# Shaping a nanobody against a type III secretion chaperone

An arginine juts from a strand of the target, with leucines and acidic side chains nearby. The target is a type III secretion system chaperone from Hyphomicrobiales, possibly a single domain of it, and the binder is a nanobody.

Target sequence: MTDLEFLTSLIAEVGTRDDDIAGVLRTSPNSWLVRFADVDVEIEHQASRDRLVFASVIGPTLAGNREAVLEALLCYGFLWRQTGGMRMALTEPGGDVLQLFDLEAARIDLATLTNVVVNMADNTRNWRVFLAAAADAGSIAAPAQAPAVDSMIRI

Starting nanobody: QVQLVESGGGPVEAGGSLRLSCAASGRTSDIALMAWFRQAPGKEREFLSVLKWRFGTASIADSVKGRFTMSRDPAKITVYLQMNGLKPEDTAVYYCAALDLGGKYDGPSEEAYGDWGQGTQVTVSS

A model of the two together, with the target as the first chain:
């Protein structure tokens, strides 16, 4: 079982590795926030399987194009091999779109942790652009691609 | 600095419901957590709930879980405490608090929070 104080120290160091990170805050004994100017990435340790779960908020869906947005999110889930397990979910029916990722906490290192957090922040921004474009167009007929697979690839 | 103003307190009958509001102003972009506490006469201040601002998700203290819920309205920069099934022992002054990234989280400890409202009185009659 990975030590929570070790994880706290490692996650605090993430704040020194990217100029865009405004700060790091421990939010519970087993959870932390890494804050960018426009994105928070939450990290939670799941003791039952010794995993780190990462989350960020993309934002709400709009009623006018909600079905098309949900279809794009489901299609993104099919690409799980290419995304390394990055995926989208709703918090609840009608709720916000969340981005999720997880990996083993055992042997986690600073480089991997930093890459996941930074890539999640970047991917959050890309999906926000997609959601905004879908809302403005009022249409989903052009699968303006969900951000290109290469831009979503992790680690 | 963040300024916090609570409202919505007052008298209520046992078994009743009440919704408290806490509006934030000032340097609100720095807020990471918002919390509710309460203090009954002669008692220590008690942690009730905390909300992660940019996520909108909240955790509720076990003592009030199932009766109290916390939520936010990001457009009004406001958090709410919905209190249901109120009991005379819920009589207290209720405080809103905020923690920015400069703070050190300490869970239920009031010392973690740097900004506080003036409080709003809730009085539950039997």
């Amino acid at each position: 079982m990975t030590d929570l104080e070790f994880l706290t120290s490692l996650i605090a160091e993430v704040g020194t590795r990217d100029d865009d990170i405004a700060g790091v805050l421990r939010t519970s004994p087993n959870s932390w926030l890494v804050r960018f100017a426009d994105v928070d990435v939450e990290i939670e340790h799941q003791a039952s399987r010794d995993r780190l779960v990462f989350a960020s908020v993309i934002g709400p869906t709009l009623a006018g194009n909600r079905e098309a947005v949900l279809e794009a999110l489901l299609c993104y889930g099919f690409l799980w091999r290419q995304t390394g397990g990055m995926r989208m979910a709703l918090t609840e029916p009608g709720g916000d779109v969340l981005q999720l990722f997880d990996l083993e906490a055992a042997r986690i290192d600073l480089a991997t942790l930093t890459n996941v957090v930074v890539n999640m922040a970047d991917n959050t921004r890309n999906w926000r652009v997609f959601l905004a474009a879908a809302a403005d167009a009022g249409s989903i007929a052009a699968p303006a691609q969900a951000p290109a697979v290469d831009s979503m690839i992790r680690i | 600095q963040v300024q916090l103003v609570e409202s919505g307190g007052g008298p209520v009958e046992a078994g009743g419901s009440l919704r408290l509001s806490c509006a934030a102003s000032g340097r609100t972009s720095d807020i990471a957590l918002m919390a509710w506490f309460r203090q009954a006469p002669g008692k220590e201040r008690e942690f009730l709930s905390v909300l992660k601002w940019r996520f909108g998700t909240a955790s509720i203290a076990d003592s009030v879980k199932g009766r109290f819920t916390m939520s936010r309205d990001p457009a009004k920069i406001t958090v709410y405490l919905q209190m249901n099934g109120l009991k005379p022992e819920d009589t207290a002054v209720y405080y809103c608090a905020a923690l920015d990234l400069g703070g050190k989280y300490d869970g239920p400890s009031e010392e973690a929070y740097g900004d506080w409202g003036q409080g709003t009185q809730v009085t539950v009659s039997s």

All structures and outcomes here are model predictions, and experiments might show something different. Numbering runs sequentially along each chain and follows no antibody scheme.

That arginine is target R35, which initially hydrogen-bonds with the backbone of CDR1 residues D30 and I31. CDR2 lies against target D40 and E42, and CDR3 covers the area around target L25. Each step alters the reference, meaning the best design so far.

## Step 1

Problem: What happens with R54→S in CDR2?

Solution: The variant ranks far lower. Binder R54 forms a salt bridge with target D40 and hydrogen-bonds to the backbone of target F36 and A37, despite the like charge of nearby R35. Serine probably cannot reach these partners, and the binder has no reliable placement.

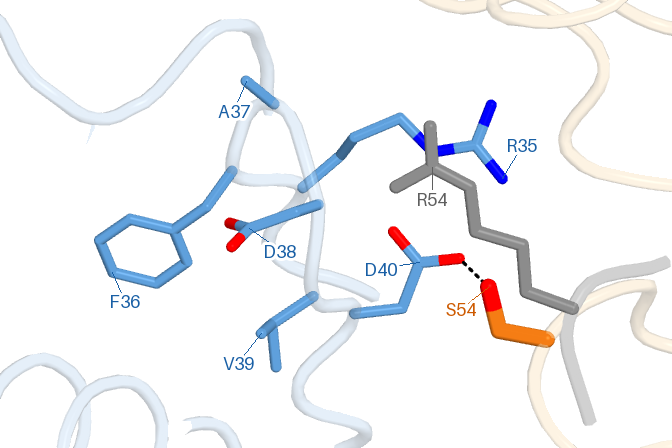
R54→S beside target F36, A37 and D40, with the old side chain gray, the new one orange and target residues blue. Only one of the repeated predictions is pictured each time, with dashes for its possible hydrogen bonds; the text counts only contacts that most of the models share.

## Step 2

Problem: How does R54→K fare?

Solution: Predicted binding is far weaker, again without a dependable pose. Lysine keeps the charge, so the site seems also to need arginine's broad guanidinium group, which can donate hydrogen bonds in several directions.

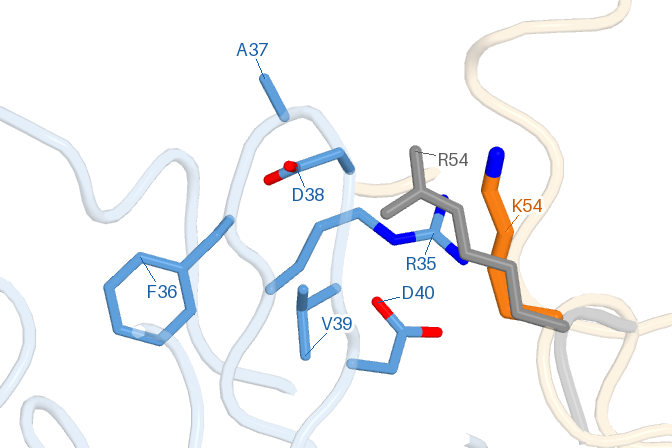
R54→K laid onto the earlier pose, near target F36, A37 and D40.

## Step 3

Problem: What does L101→I + Y105→M do in CDR3?

Solution: The pair ranks higher and becomes the reference. Binder residue 101 stays against target R35 and trades A22 for G23. Where the tyrosine lies along target L25 to S28, methionine keeps L25 and R26 and reaches V24 and the helix residues T8 and A12. Binder P108 also meets target S28. A better nonpolar fit may explain the gain, but neither substitution is tested alone.

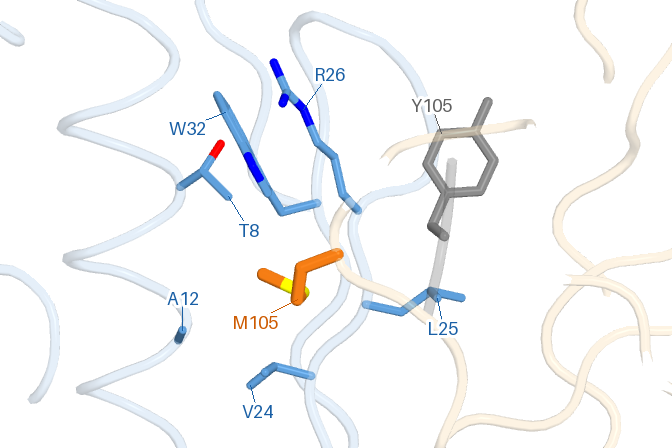
Y105→M near target T8, A12 and V24, with the old binder laid onto the new pose.

## Step 4

Problem: What follows from exchanging side chains through L33→F + F55→L?

Solution: The design ranks far lower, and its docking becomes uncertain. In the reference, binder L33 in CDR1 touches target L25 and T27, while F55 in CDR2 rests among target L33, D40, E42 and A55 to V57. Crowding at the first position or underfilling at the second could be responsible.

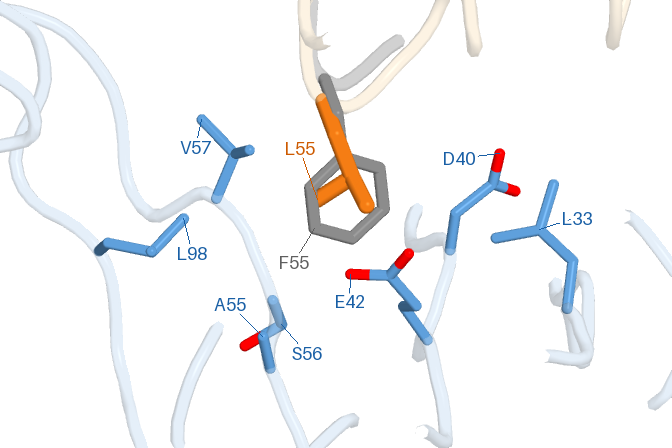
F55→L laid onto the earlier pose, among target L33, A55 and V57.

## Step 5

Problem: Where does F55→Q + P108→Y rank?

Solution: Far lower. Glutamine hydrogen-bonds to target D40 but gives up the rest of the ring's pocket. In CDR3, tyrosine adds target P29 to the S28 contact, and the loop gains other contacts while binder M105 leaves target T8, A12 and V24. Lost hydrophobic burial at position 55 is a plausible cause, though not an isolated one.

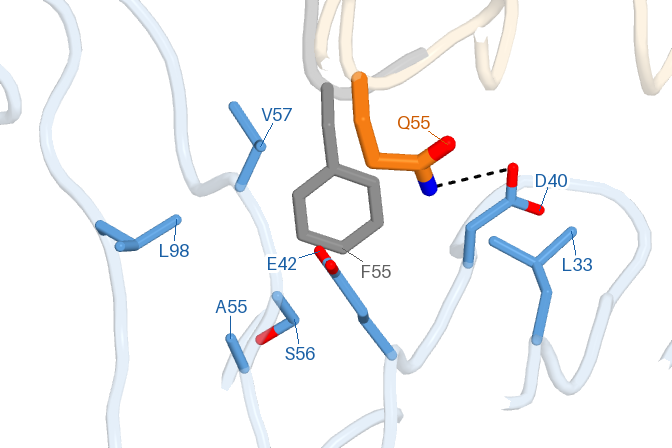
F55→Q with target L33, D40, E42 and V57.

## Step 6

Problem: What is the effect of L99→I in CDR3?

Solution: The ranking is essentially unchanged, and the reference keeps leucine. Either isomer touches target L25, suggesting that both cover it adequately. A new backbone hydrogen bond between binder G102 and target V24 brings no evident advantage.

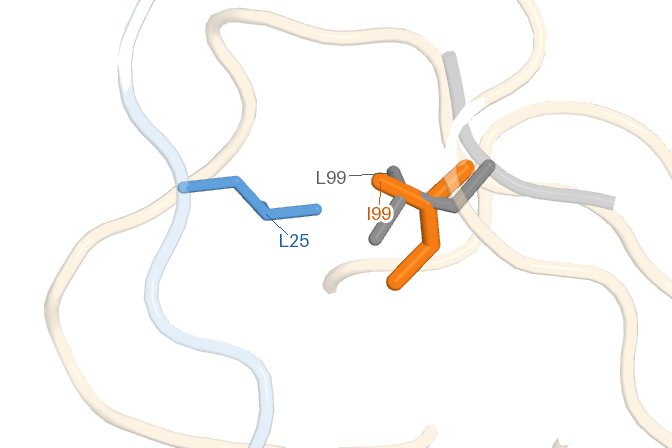
L99→I next to target L25.

## Step 7

Problem: How does the binder respond to L33→V + L99→G?

Solution: It is predicted to bind more weakly. Valine still reaches target L25 but loses T27, while glycine lets go of L25 altogether. Binder M105 also parts from target T8. The smaller residues probably leave the target leucine less well covered.

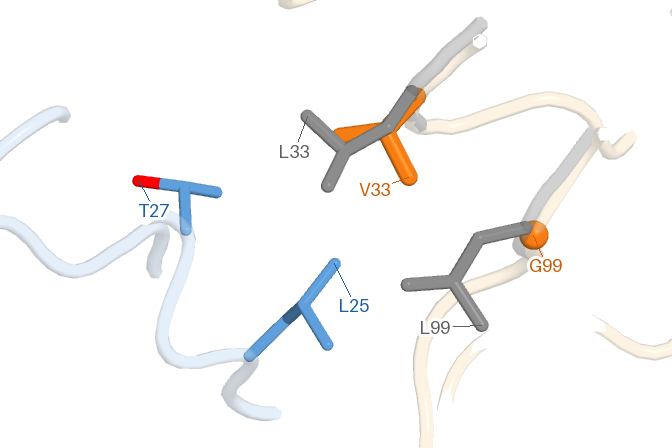
L33→V + L99→G facing target L25 and T27.

## Step 8

Problem: What comes of S29→G + K52→N?

Solution: This variant ranks far lower, with no trustworthy binding arrangement. Binder S29 in CDR1 only grazes target R35, whereas K52 in CDR2 lies against target T27 and forms a salt bridge with E42. Replacing that lysine with a shorter, neutral residue is the likelier cause, although glycine could also loosen CDR1.

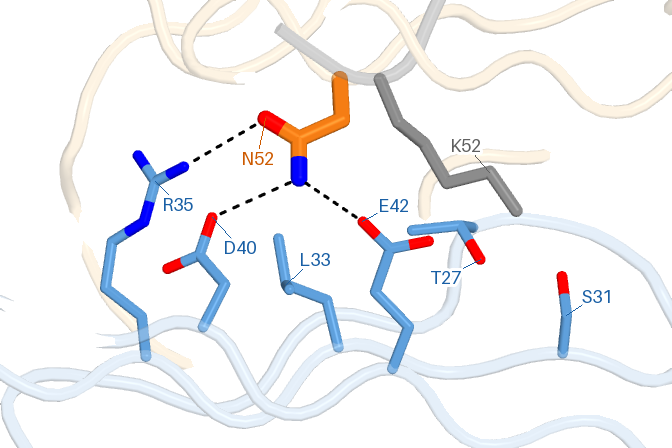
K52→N near target T27 and E42.

## Step 9

Problem: How does L33→S + G103→R compare with the reference?

Solution: Binding is predicted to be far weaker, and no clear pose emerges. Serine removes the nonpolar side chain that meets target L25 and T27. Arginine adds bulk where CDR3 skims target V24 and L25. Either could disrupt the fit.

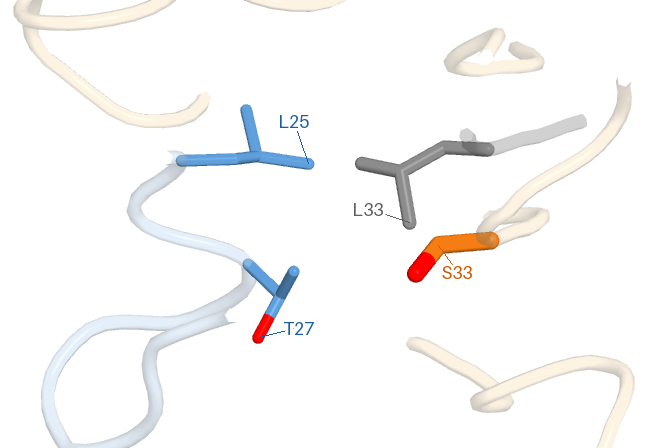
Binder L33→S beside target L25 and T27.

## Step 10

Problem: What is the outcome of K52→R + G107→E?

Solution: It ranks far lower and cannot be placed with confidence. Arginine keeps the charge but may not fit where lysine pairs with target E42. Glutamate introduces a side chain where CDR3 brushes target R26. Their effects cannot be separated.

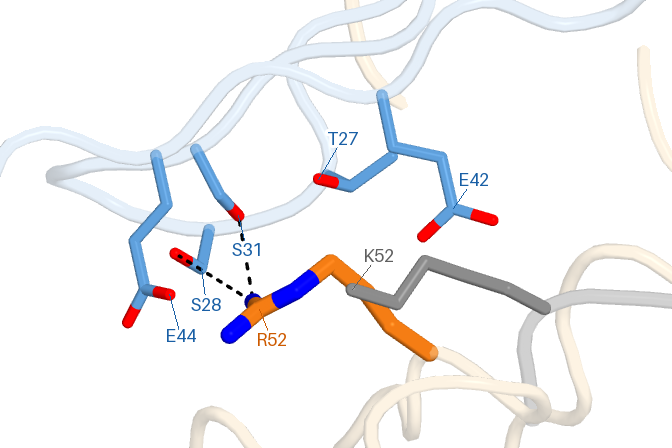
K52→R with target T27, S31 and E42.

## Step 11

Problem: What about K52→R + M105→D?

Solution: This pair also ranks far lower, leaving the pose unresolved. Aspartate puts a charge where methionine meets nonpolar target A12, V24 and L25, which is probably costly. K52→R is shared with the previous step, making it suspect without establishing its effect.

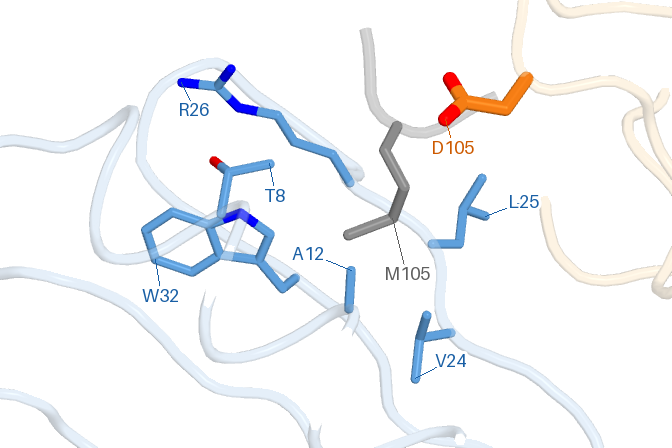
M105→D laid onto the earlier pose, near target A12, V24 and L25.

## Step 12

Problem: How does P108→M fare in CDR3?

Solution: It is predicted to bind far more tightly and becomes the reference. Proline touches only target S28, while methionine extends across R26, S28 and P29. Its reach, and perhaps a freer backbone, seem to suit this strand end.

Elsewhere, binder A32, R54 and K104 gain contact with target R35, D38 and A12, respectively. Binder I101 leaves target G23 and binder M105 leaves target T8 and A12, so those contacts appear dispensable.

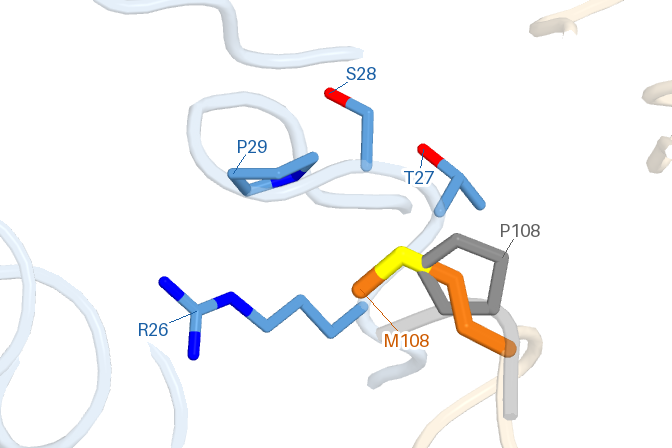
P108→M alongside target R26, S28 and P29.

## Step 13

Problem: What happens with S59→T + M108→Q?

Solution: The design ranks far lower. Glutamine hydrogen-bonds to the target T27 backbone and keeps S28, but loses R26 and P29. Threonine in CDR2 lacks even serine's faint contact with target T27 and S28. Binder M105 also loses its hold on target L25 and its backbone bond to V24. The new polar bond apparently cannot offset these losses.

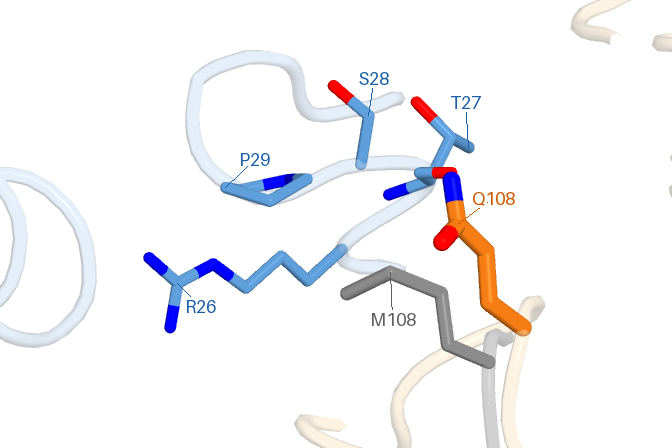
M108→Q beside target R26, T27, S28 and P29.

## Step 14

Problem: What does L99→V + G107→L do?

Solution: Predicted binding becomes far weaker. Valine falls short of target L25. Leucine at 107 touches target T27, but glycine's backbone hydrogen bond to target R26 disappears, and binder K52 loses contact with that same T27. Both reduced coverage and disturbed backbone pairing may contribute.

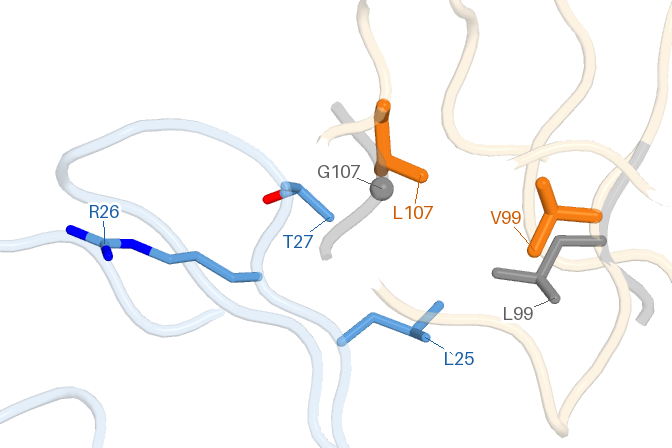
L99→V + G107→L near target L25, R26 and T27.

## Step 15

Problem: Where does K52→Y + R54→L rank?

Solution: It ranks far lower, without a credible pose. Neither new side chain can reproduce the salt bridges to target E42 and D40, and leucine cannot replace arginine's bonds to the target backbone. This acidic patch probably needs positive partners.

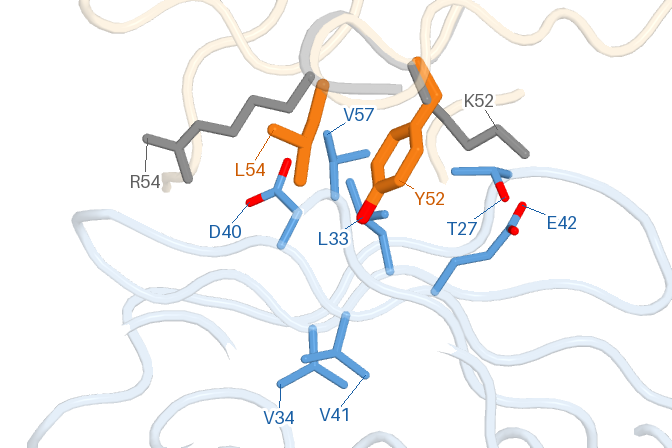
K52→Y + R54→L laid onto the earlier pose, near target D40 and E42.

## Step 16

Problem: What follows from K104→Y + M105→Y in CDR3?

Solution: The variant ranks higher and becomes the reference. Where lysine touches target A12, Y104 lies against target G15 and V24 and hydrogen-bonds to the G15 backbone. Y105, the starting residue restored, keeps methionine's contact with target L25 and its backbone bonds to V24 and R26. Binder G103 gains a backbone bond to target A22. The new contacts point toward Y104, but the pair does not isolate it.

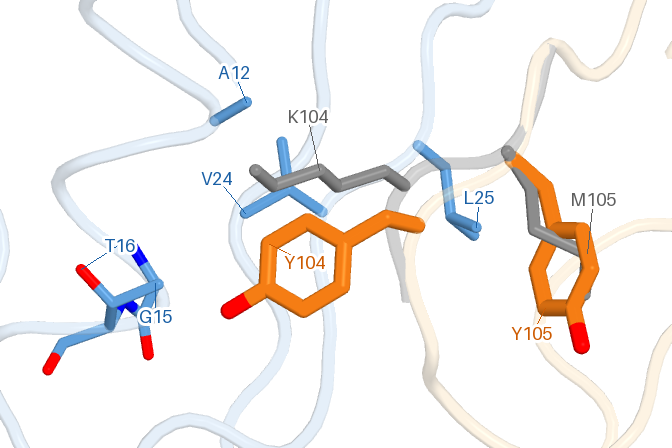
K104→Y + M105→Y with target A12, G15, V24 and L25.

## The resulting design

The step 16 design is the best overall and ranks far higher than the start. It carries L101→I + K104→Y + P108→M, and its interface is confidently predicted.

Final nanobody: QVQLVESGGGPVEAGGSLRLSCAASGRTSDIALMAWFRQAPGKEREFLSVLKWRFGTASIADSVKGRFTMSRDPAKITVYLQMNGLKPEDTAVYYCAALDIGGYYDGMSEEAYGDWGQGTQVTVSS

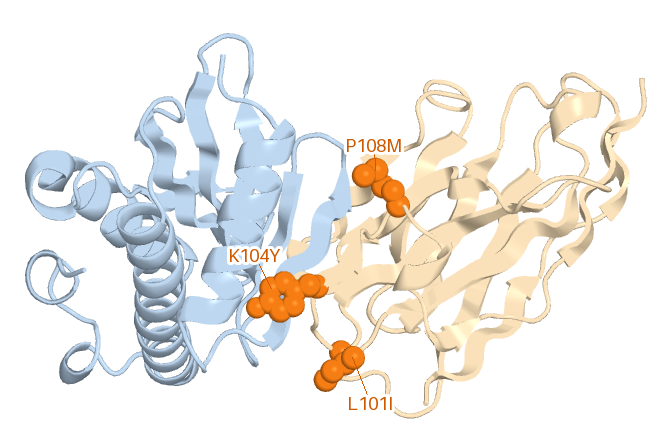
The final complex, with the target pale blue, the binder pale orange and side chains that differ from the start as orange spheres.

## What this target wants

In CDR2, the predictions favor arginine at 54 for target D40 and the neighboring backbone, where even lysine is no substitute. Paired substitutions suggest keeping lysine at 52 for target E42 and phenylalanine at 55 for the pocket around target L33 and V57.

Around target L25, they favor leucine-sized nonpolar side chains at binder 33 and 99. CDR3 does best with its backbone paired to target A22, V24 and R26, glycines at binder 103 and 107, and tyrosines at 104 and 105. The clearest single gain is methionine at binder 108, spanning target R26, S28 and P29.

The predictions argue against removing CDR2's positive charges, shrinking the nonpolar contacts or making them polar, and adding bulk at those glycines, though much of this evidence comes from substitutions made together.